# A nanobody at the strand edge of a Bacteroidales protein

The target is a dinitrogenase iron-molybdenum cofactor biosynthesis domain-containing protein from Bacteroidales, or possibly one domain of it.

Target sequence: MYRIAIASSNGENVDLHFAQAASFLIYEITKDGVDFIDDRPVVLPEKEHVHNEENMDAVIELLNDCVAVFVLKIGMRSSRQLYARGLKSFEVSYPLHHIFRTLVDNLQRGKIKVL

Starting nanobody: QVQLQESGGGLVQAGGSLRLSCAASGGTSSIYSMGWFRQAPGKEREFVAASSWIIYVRYYADSVRGRFTISRDNAKNTVYLEMNSLKPEDTAVYYCAANRGSSFKILPAEGIDFWGQGTQVTVSS

Predicted starting complex, target first:
Amino acid sequence: MYRIAIASSNGENVDLHFAQAASFLIYEITKDGVDFIDDRPVVLPEKEHVHNEENMDAVIELLNDCVAVFVLKIGMRSSRQLYARGLKSFEVSYPLHHIFRTLVDNLQRGKIKVL
Amino acid sequence: QVQLQESGGGLVQAGGSLRLSCAASGGTSSIYSMGWFRQAPGKEREFVAASSWIIYVRYYADSVRGRFTISRDNAKNTVYLEMNSLKPEDTAVYYCAANRGSSFKILPAEGIDFWGQGTQVTVSS
């Protein structure tokens, strides 16, 4: 089993850009289905302008138990920074249940990779 | 008119197990999530577990995670709550709940569209 993060405003569709997500929804993928773990808010430093490196470190730490993040869009720099720290990013726009069905089916077939 | 019928409550010793059932009838095509709340004497009704069959996700209160399992049988429009490792603190009336909207989060009691009549669960020490 493994955890993923999803940028969704409604829990039905992947509809948020990585940089604009105020929170990430965390799900655990198992052979028996999907469990919702929590809704993790992104807390930006109140005293400081957004610093891209500092914000990425905060997001990576926030998602340190996840193997992948699903977003509507992500910039190439952010995608590379996530990948360098072991977090794959996927740009998708379809319903969450399509993602979940695919990932659960892959686990049931003995495939441990996310996609 | 959606109706929810609970069954499976009862008396059990601490460490024991129970399985609750909730069958939905009447207009069920508009129901996207079902779940369980519970209310102990003198306390507010609290969320226990829910399943959304649009997105096939299960939700649990922290107090029951790892001990309770929600599941469903779509052919029977029925949701189940398997309760293991029961504690005296789990003693409550358990209410089935259903909602028309899709929800990806724990359902608040005020936002629930349909309620069952409740079934008593008593866990003795």

Residues are numbered sequentially along each chain, not by an antibody scheme. All structures and changes in binding here come from computation, not experiment.

The binder's CDR2 lies along a target strand. Its Arg58 forms backbone hydrogen bonds with target Val34 and Phe36, a salt bridge with Asp35 and a hydrogen bond to the Asp32 backbone. Binder Val57 nestles among target Tyr27, Val34, Phe36 and Phe100, while binder Tyr59 and framework Arg65 also meet Phe36. In CDR3, Ser102 hydrogen-bonds to target Glu12, and Phe104 rests on target Gly11 and Leu25.

Each trial edits the incumbent, the best design so far, and is compared with it.

## CDR2 and CDR3 across the site

What happens when the binder takes Y56H in CDR2, with S102N and F104D in CDR3? Predicted binding is about unchanged, so the incumbent stays. Asn102 loses the serine's hydrogen bond to target Glu12, and Asp104 keeps target Gly11 but not Leu25. His56, like the tyrosine, only grazes target Val34. The contacts do not explain why these losses cost nothing overall.

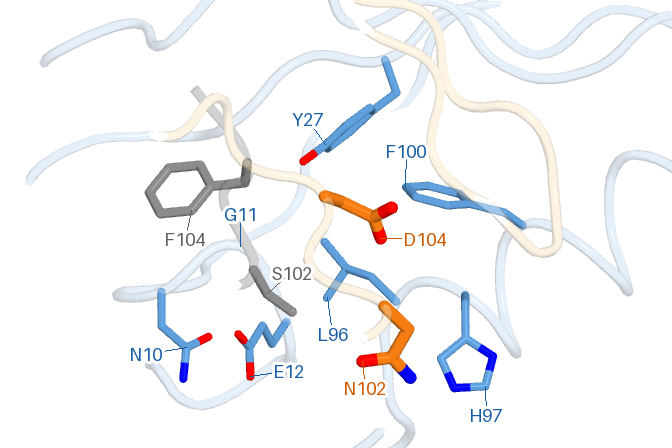
F104D and S102N near target Gly11, Glu12 and Tyr27, with old side chains gray, new ones orange and target residues blue. Each close-up shows one of several predicted models, with close polar atoms joined by dashes; some don't hold up in repeat predictions, and the text doesn't count them.

How does Y56F, which removes a hydroxyl from CDR2, fare alone? It is expected neither to help nor to hurt, and is not kept. Tyr56 only brushes target Val34 and Arg101, while Phe56 makes a backbone hydrogen bond with Val34. The hydroxyl appears dispensable, and the new bond brings no evident gain.

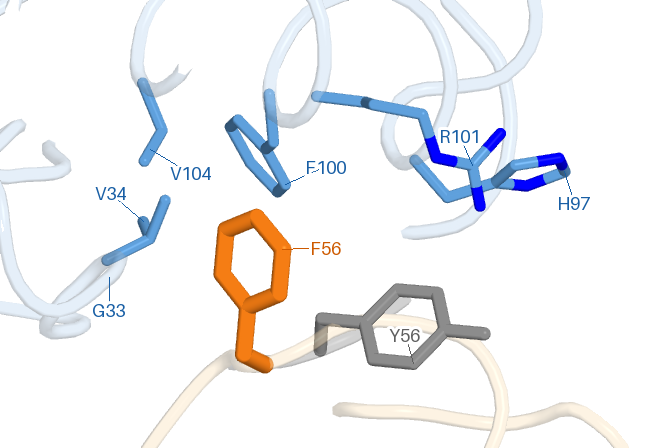
Y56F beside target Val34, Phe100 and Arg101.

What follows from R58K at the strand, together with S102R and F104Y in CDR3? The variant is a far poorer predicted binder and is dropped. It cannot be placed reliably on the target, so its contacts are unknown. Lysine keeps the charge of Arg58 but offers fewer hydrogen-bond donors, while both CDR3 side chains grow. Any of these changes could be responsible.

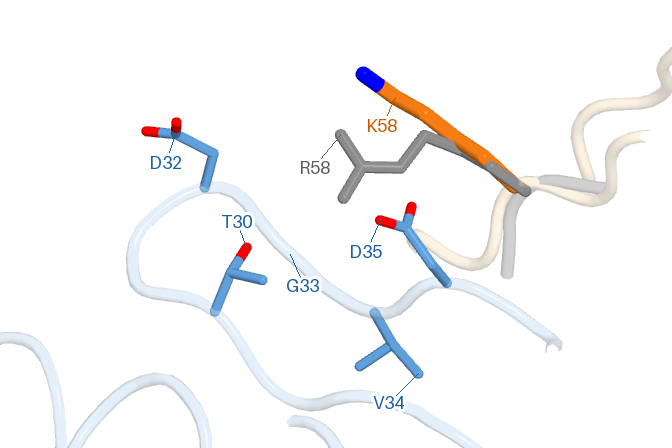
R58K beside target Asp32, Val34 and Asp35.

## Binder positions 55 and 56, near the helix

Does I55L, which moves a side-chain branch in CDR2, make a difference? It is predicted to improve binding and gives a new incumbent. Both isoleucine and leucine make only glancing contact with target Gly11 and the helix residues His97 and Phe100. Leucine's shape may fit more easily, but the contacts show no clear cause.

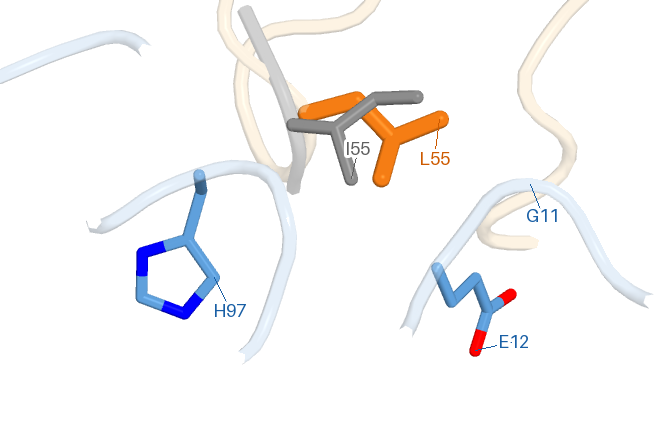
I55L near target Gly11, Glu12 and His97.

What about lysines at these neighboring positions, L55K and Y56K? The pair is expected to hurt greatly and is discarded. No dependable binding arrangement emerges. Leu55 lies near target Phe100 and Tyr56 near target Arg101, so the edits could put charge against a nonpolar surface and beside a like charge. Their effects cannot be separated.

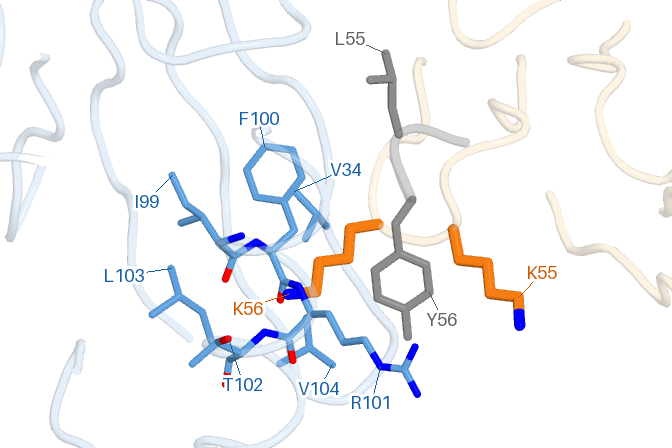
Y56K and L55K, laid onto the earlier design's pose, near target Val34, Phe100 and Arg101.

How does Y56R compare when made by itself? It is inferior by the score, and the incumbent stands. Where tyrosine only skims the surface, Arg56 makes a backbone hydrogen bond with target Val34 but brings its positive charge close to target Arg101. Repulsion is a plausible cost in this setting.

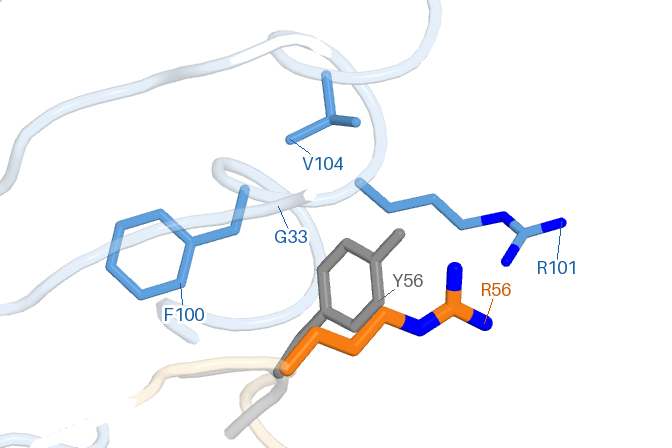
Y56R near target Gly33, Phe100 and Arg101.

## The loop at target Glu12 and the surrounding CDRs

What comes of S102G and F104L in CDR3? Together they are predicted to impair binding, so neither is kept here. Gly102 lacks the hydroxyl with which serine can bond to target Glu12. In the incumbent, Phe104 spans target Asn10, Gly11 and Phe36, whereas Leu104 retains only Gly11. The reduced packing may matter, though neither edit is isolated.

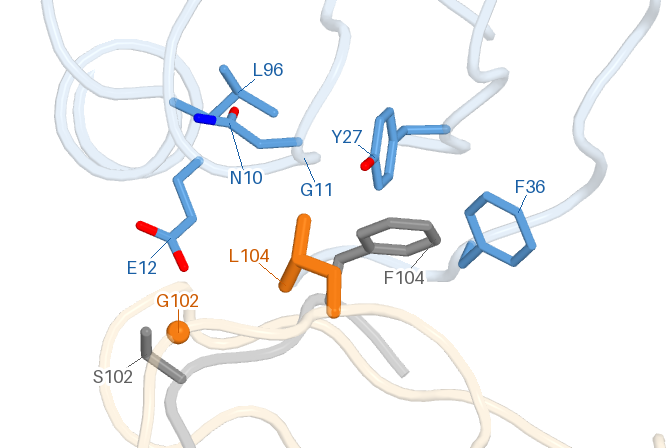
F104L and S102G near target Asn10, Gly11, Glu12 and Phe36.

What if Y56R is joined by S52D in CDR2 and N99T in CDR3? This combination is a better predicted binder, and all three edits enter the incumbent. Binder positions 52 and 99 have no lasting target contact before or after, and Arg56 again sits near target Arg101. Since Y56R alone is unfavorable, one or both companions presumably outweigh or relieve its cost, perhaps by shaping the loops or offsetting its charge.

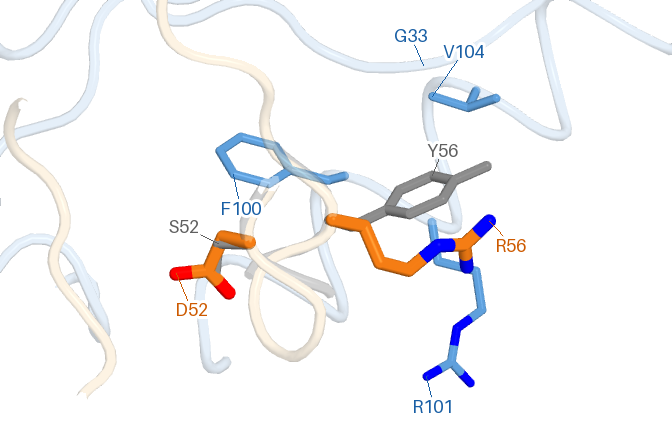
Y56R and S52D, with target Gly33, Phe100 and Arg101.

Where do Y32R in CDR1 and S103A in CDR3 leave the design? They are predicted to improve binding greatly, and both carry forward. Binder Tyr32 has no stable target contact, but Arg32 forms a salt bridge with Glu12, an acidic loop residue well suited to a long, positive side chain. Binder position 103 stays clear of the target, and Arg56 no longer crowds target Arg101. The bridge is the likeliest explanation, although the edits are tested together.

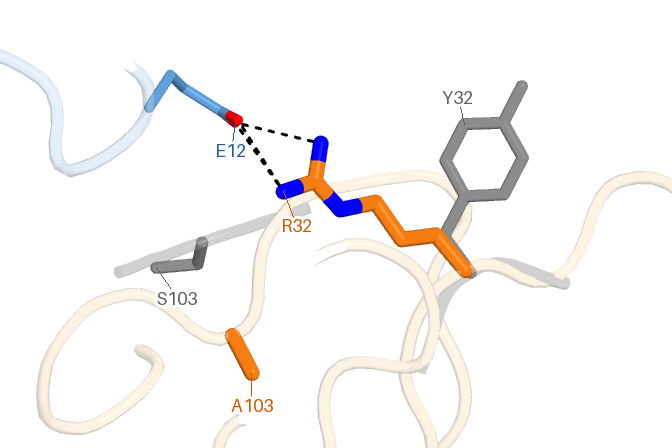
Y32R and S103A, with target Glu12.

How does CDR3 respond to R100L, S102G and P108K? The variant is superior by the score and becomes the incumbent. Binder positions 100 and 108 stay off the target, and position 102 only grazes Glu12 before and after.

The contacts change elsewhere. Binder Ala103 now settles against target Gly11 and Glu12, with a backbone hydrogen bond to Glu12. Meanwhile binder Phe104 leaves target Asn10, and binder Lys105 loses its salt bridge to target Asp39. This suggests that the loop repositions. With the Ser102 hydrogen bond already gone, glycine may have little to give up here.

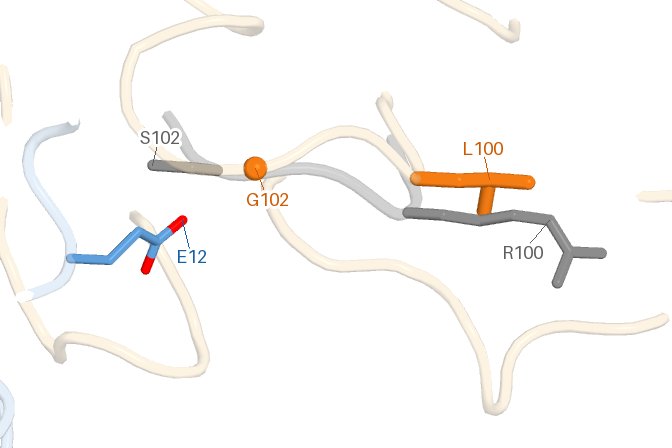
S102G and R100L, with target Glu12.

## The strand and the surfaces beside it

What does R58N do to the CDR2 residue paired with the target strand? It is expected to hurt, and Arg58 stays. Asn58 preserves the backbone hydrogen bonds with target Val34 and Phe36, but is too short and neutral to reproduce the salt bridge to Asp35. Because this edit stands alone, it is good evidence that the arginine side chain contributes beyond backbone pairing.

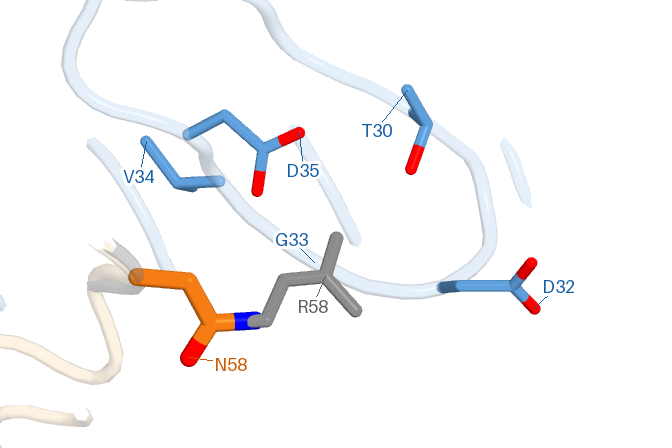
R58N beside target Asp32, Val34 and Asp35.

What is the effect of R56G in CDR2 with F104R in CDR3? The variant is about level by the score, leaving the incumbent in place. Binder position 56 just brushes target Val34 either way. Arg104 gives up the phenylalanine's contact with target Gly11, but still lies against Leu25 and Phe36 and adds a salt bridge to Asp39. Its long carbon chain and charged tip may together make up for the ring.

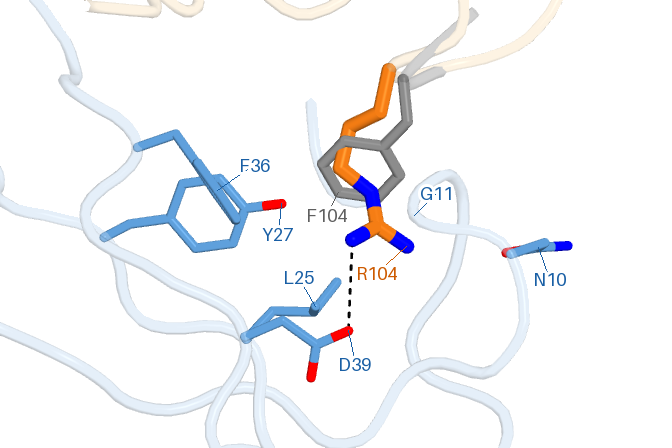
F104R among target Gly11, Leu25, Phe36 and Asp39.

How do R32N, R56F and F104S, one in each CDR, work out? They are predicted to impair binding severely and are set aside. Binder Asn32 loses the bridge to target Glu12, and small, polar Ser104 loses the packing on target Gly11, Leu25 and Phe36. Phe56 makes only fleeting contact. Binder Leu55 also leaves target Leu96, and binder Ala103 loses its Gly11 contact and its hydrogen bond to Glu12. Several anchors loosen at once, so no single edit can be blamed.

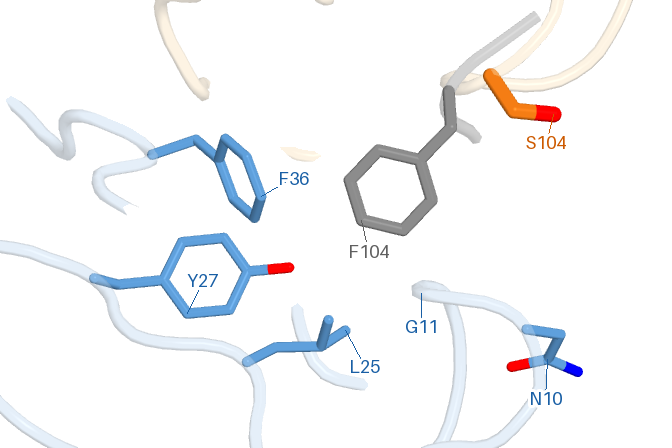
F104S near target Gly11, Leu25 and Phe36.

What results from I54G and Y59N in CDR2, plus A103D in CDR3? The design is a much poorer predicted binder, and the incumbent holds. Binder position 54 remains marginal beside target His97, while Asn59 largely loses the tyrosine's packing on target Phe36. Asp103 keeps the backbone hydrogen bond to target Glu12 but packs against Asn10 instead of Gly11 and Glu12. Lost aromatic contact, an acid beside an acid and a floppier CDR2 could each contribute.

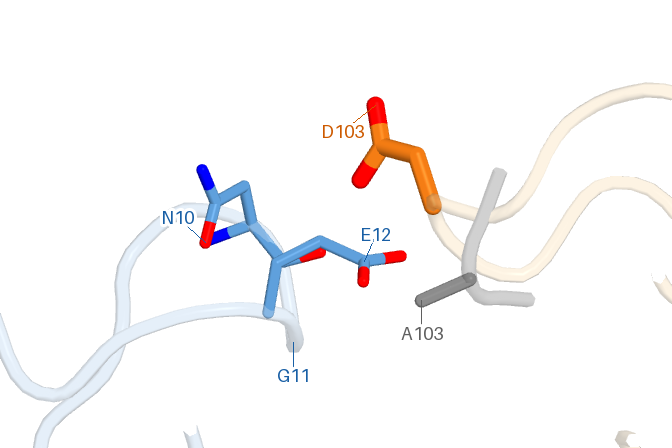
A103D beside target Asn10, Gly11 and Glu12.

What happens with V57Y in CDR2 and F104V in CDR3? The pair is far inferior by the score and is not adopted. Its position on the target is too uncertain to read contacts from. Tyrosine may be too bulky for valine's niche among target Tyr27, Val34, Phe36 and Phe100, while valine may be too short to cover the surface under binder Phe104.

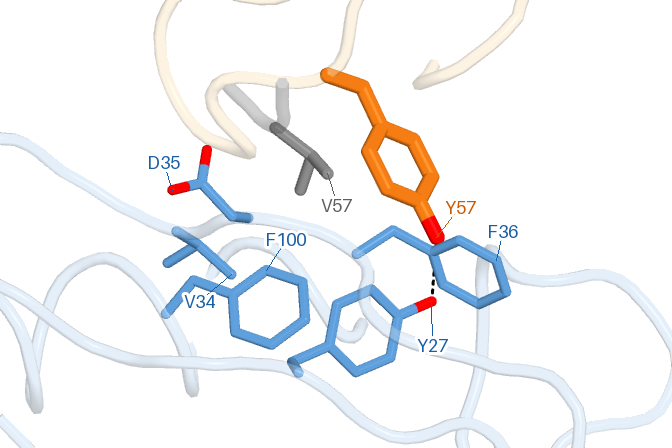
V57Y among target Tyr27, Val34, Phe36 and Phe100.

How do R32H in CDR1 and L55F in CDR2 compare? They are expected to hurt, and neither is kept. Binder His32, shorter than arginine and mostly neutral, only grazes target Glu12. Leu55 in the incumbent packs against target Leu96 and His97, whereas Phe55 merely skims His97 and Phe100. Binder Phe104 regains target Asn10, which apparently does not offset those losses.

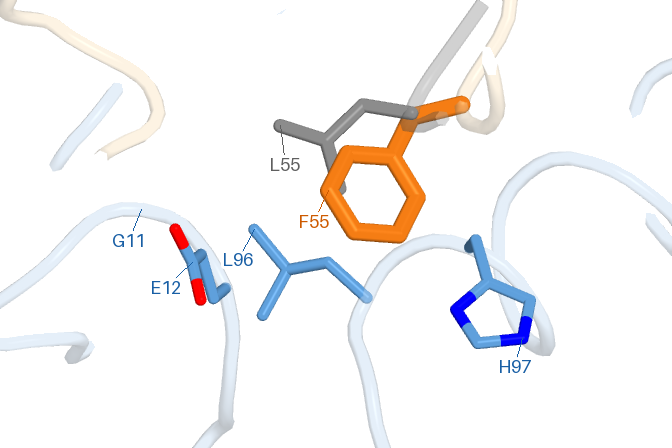
L55F near target Leu96 and His97.

## The whole interface

The best design overall is the incumbent established by R100L, S102G and P108K, which also carries I55L, S52D, Y56R, N99T, Y32R and S103A. It is a far better predicted binder than the start, and its interface is modelled with confidence.

Final nanobody: QVQLQESGGGLVQAGGSLRLSCAASGGTSSIRSMGWFRQAPGKEREFVAASDWILRVRYYADSVRGRFTISRDNAKNTVYLEMNSLKPEDTAVYYCAATLGGAFKILKAEGIDFWGQGTQVTVSS

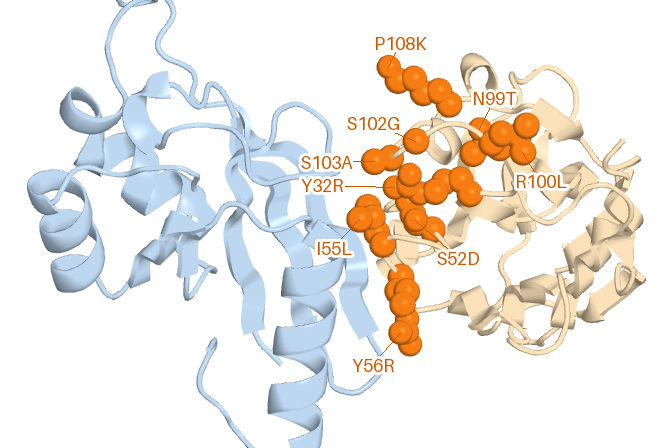
The final complex, with the target pale blue, the binder pale orange and side chains that differ from the start as orange spheres.

Along the target strand, the predictions favor backbone pairing with Val34 and Phe36, and an arginine at binder position 58 to reach Asp35. The best design supports this with compact Val57 in the hydrophobic niche, aromatic Tyr59 on target Phe36 and Arg65 bonded to that residue's backbone. Against the target helix, leucine is the preferred side chain tried at binder position 55.

At target Glu12, the predictions favor arginine at binder position 32 and a small, uncharged residue at 103. Binder position 104 suits phenylalanine across target Gly11, Leu25 and Phe36, though variants with arginine or aspartate there also hold level. Binder position 56 contributes little directly and accepts several side chains.

The predictions argue against removing the salt bridges to target Glu12 and Asp35, or adding uncompensated positive charge near target Arg101. With less certainty, because these edits come in groups, they also discourage bulk at binder position 57, lysine or phenylalanine at 55, an acid at 103, and the loss of the ring at 59.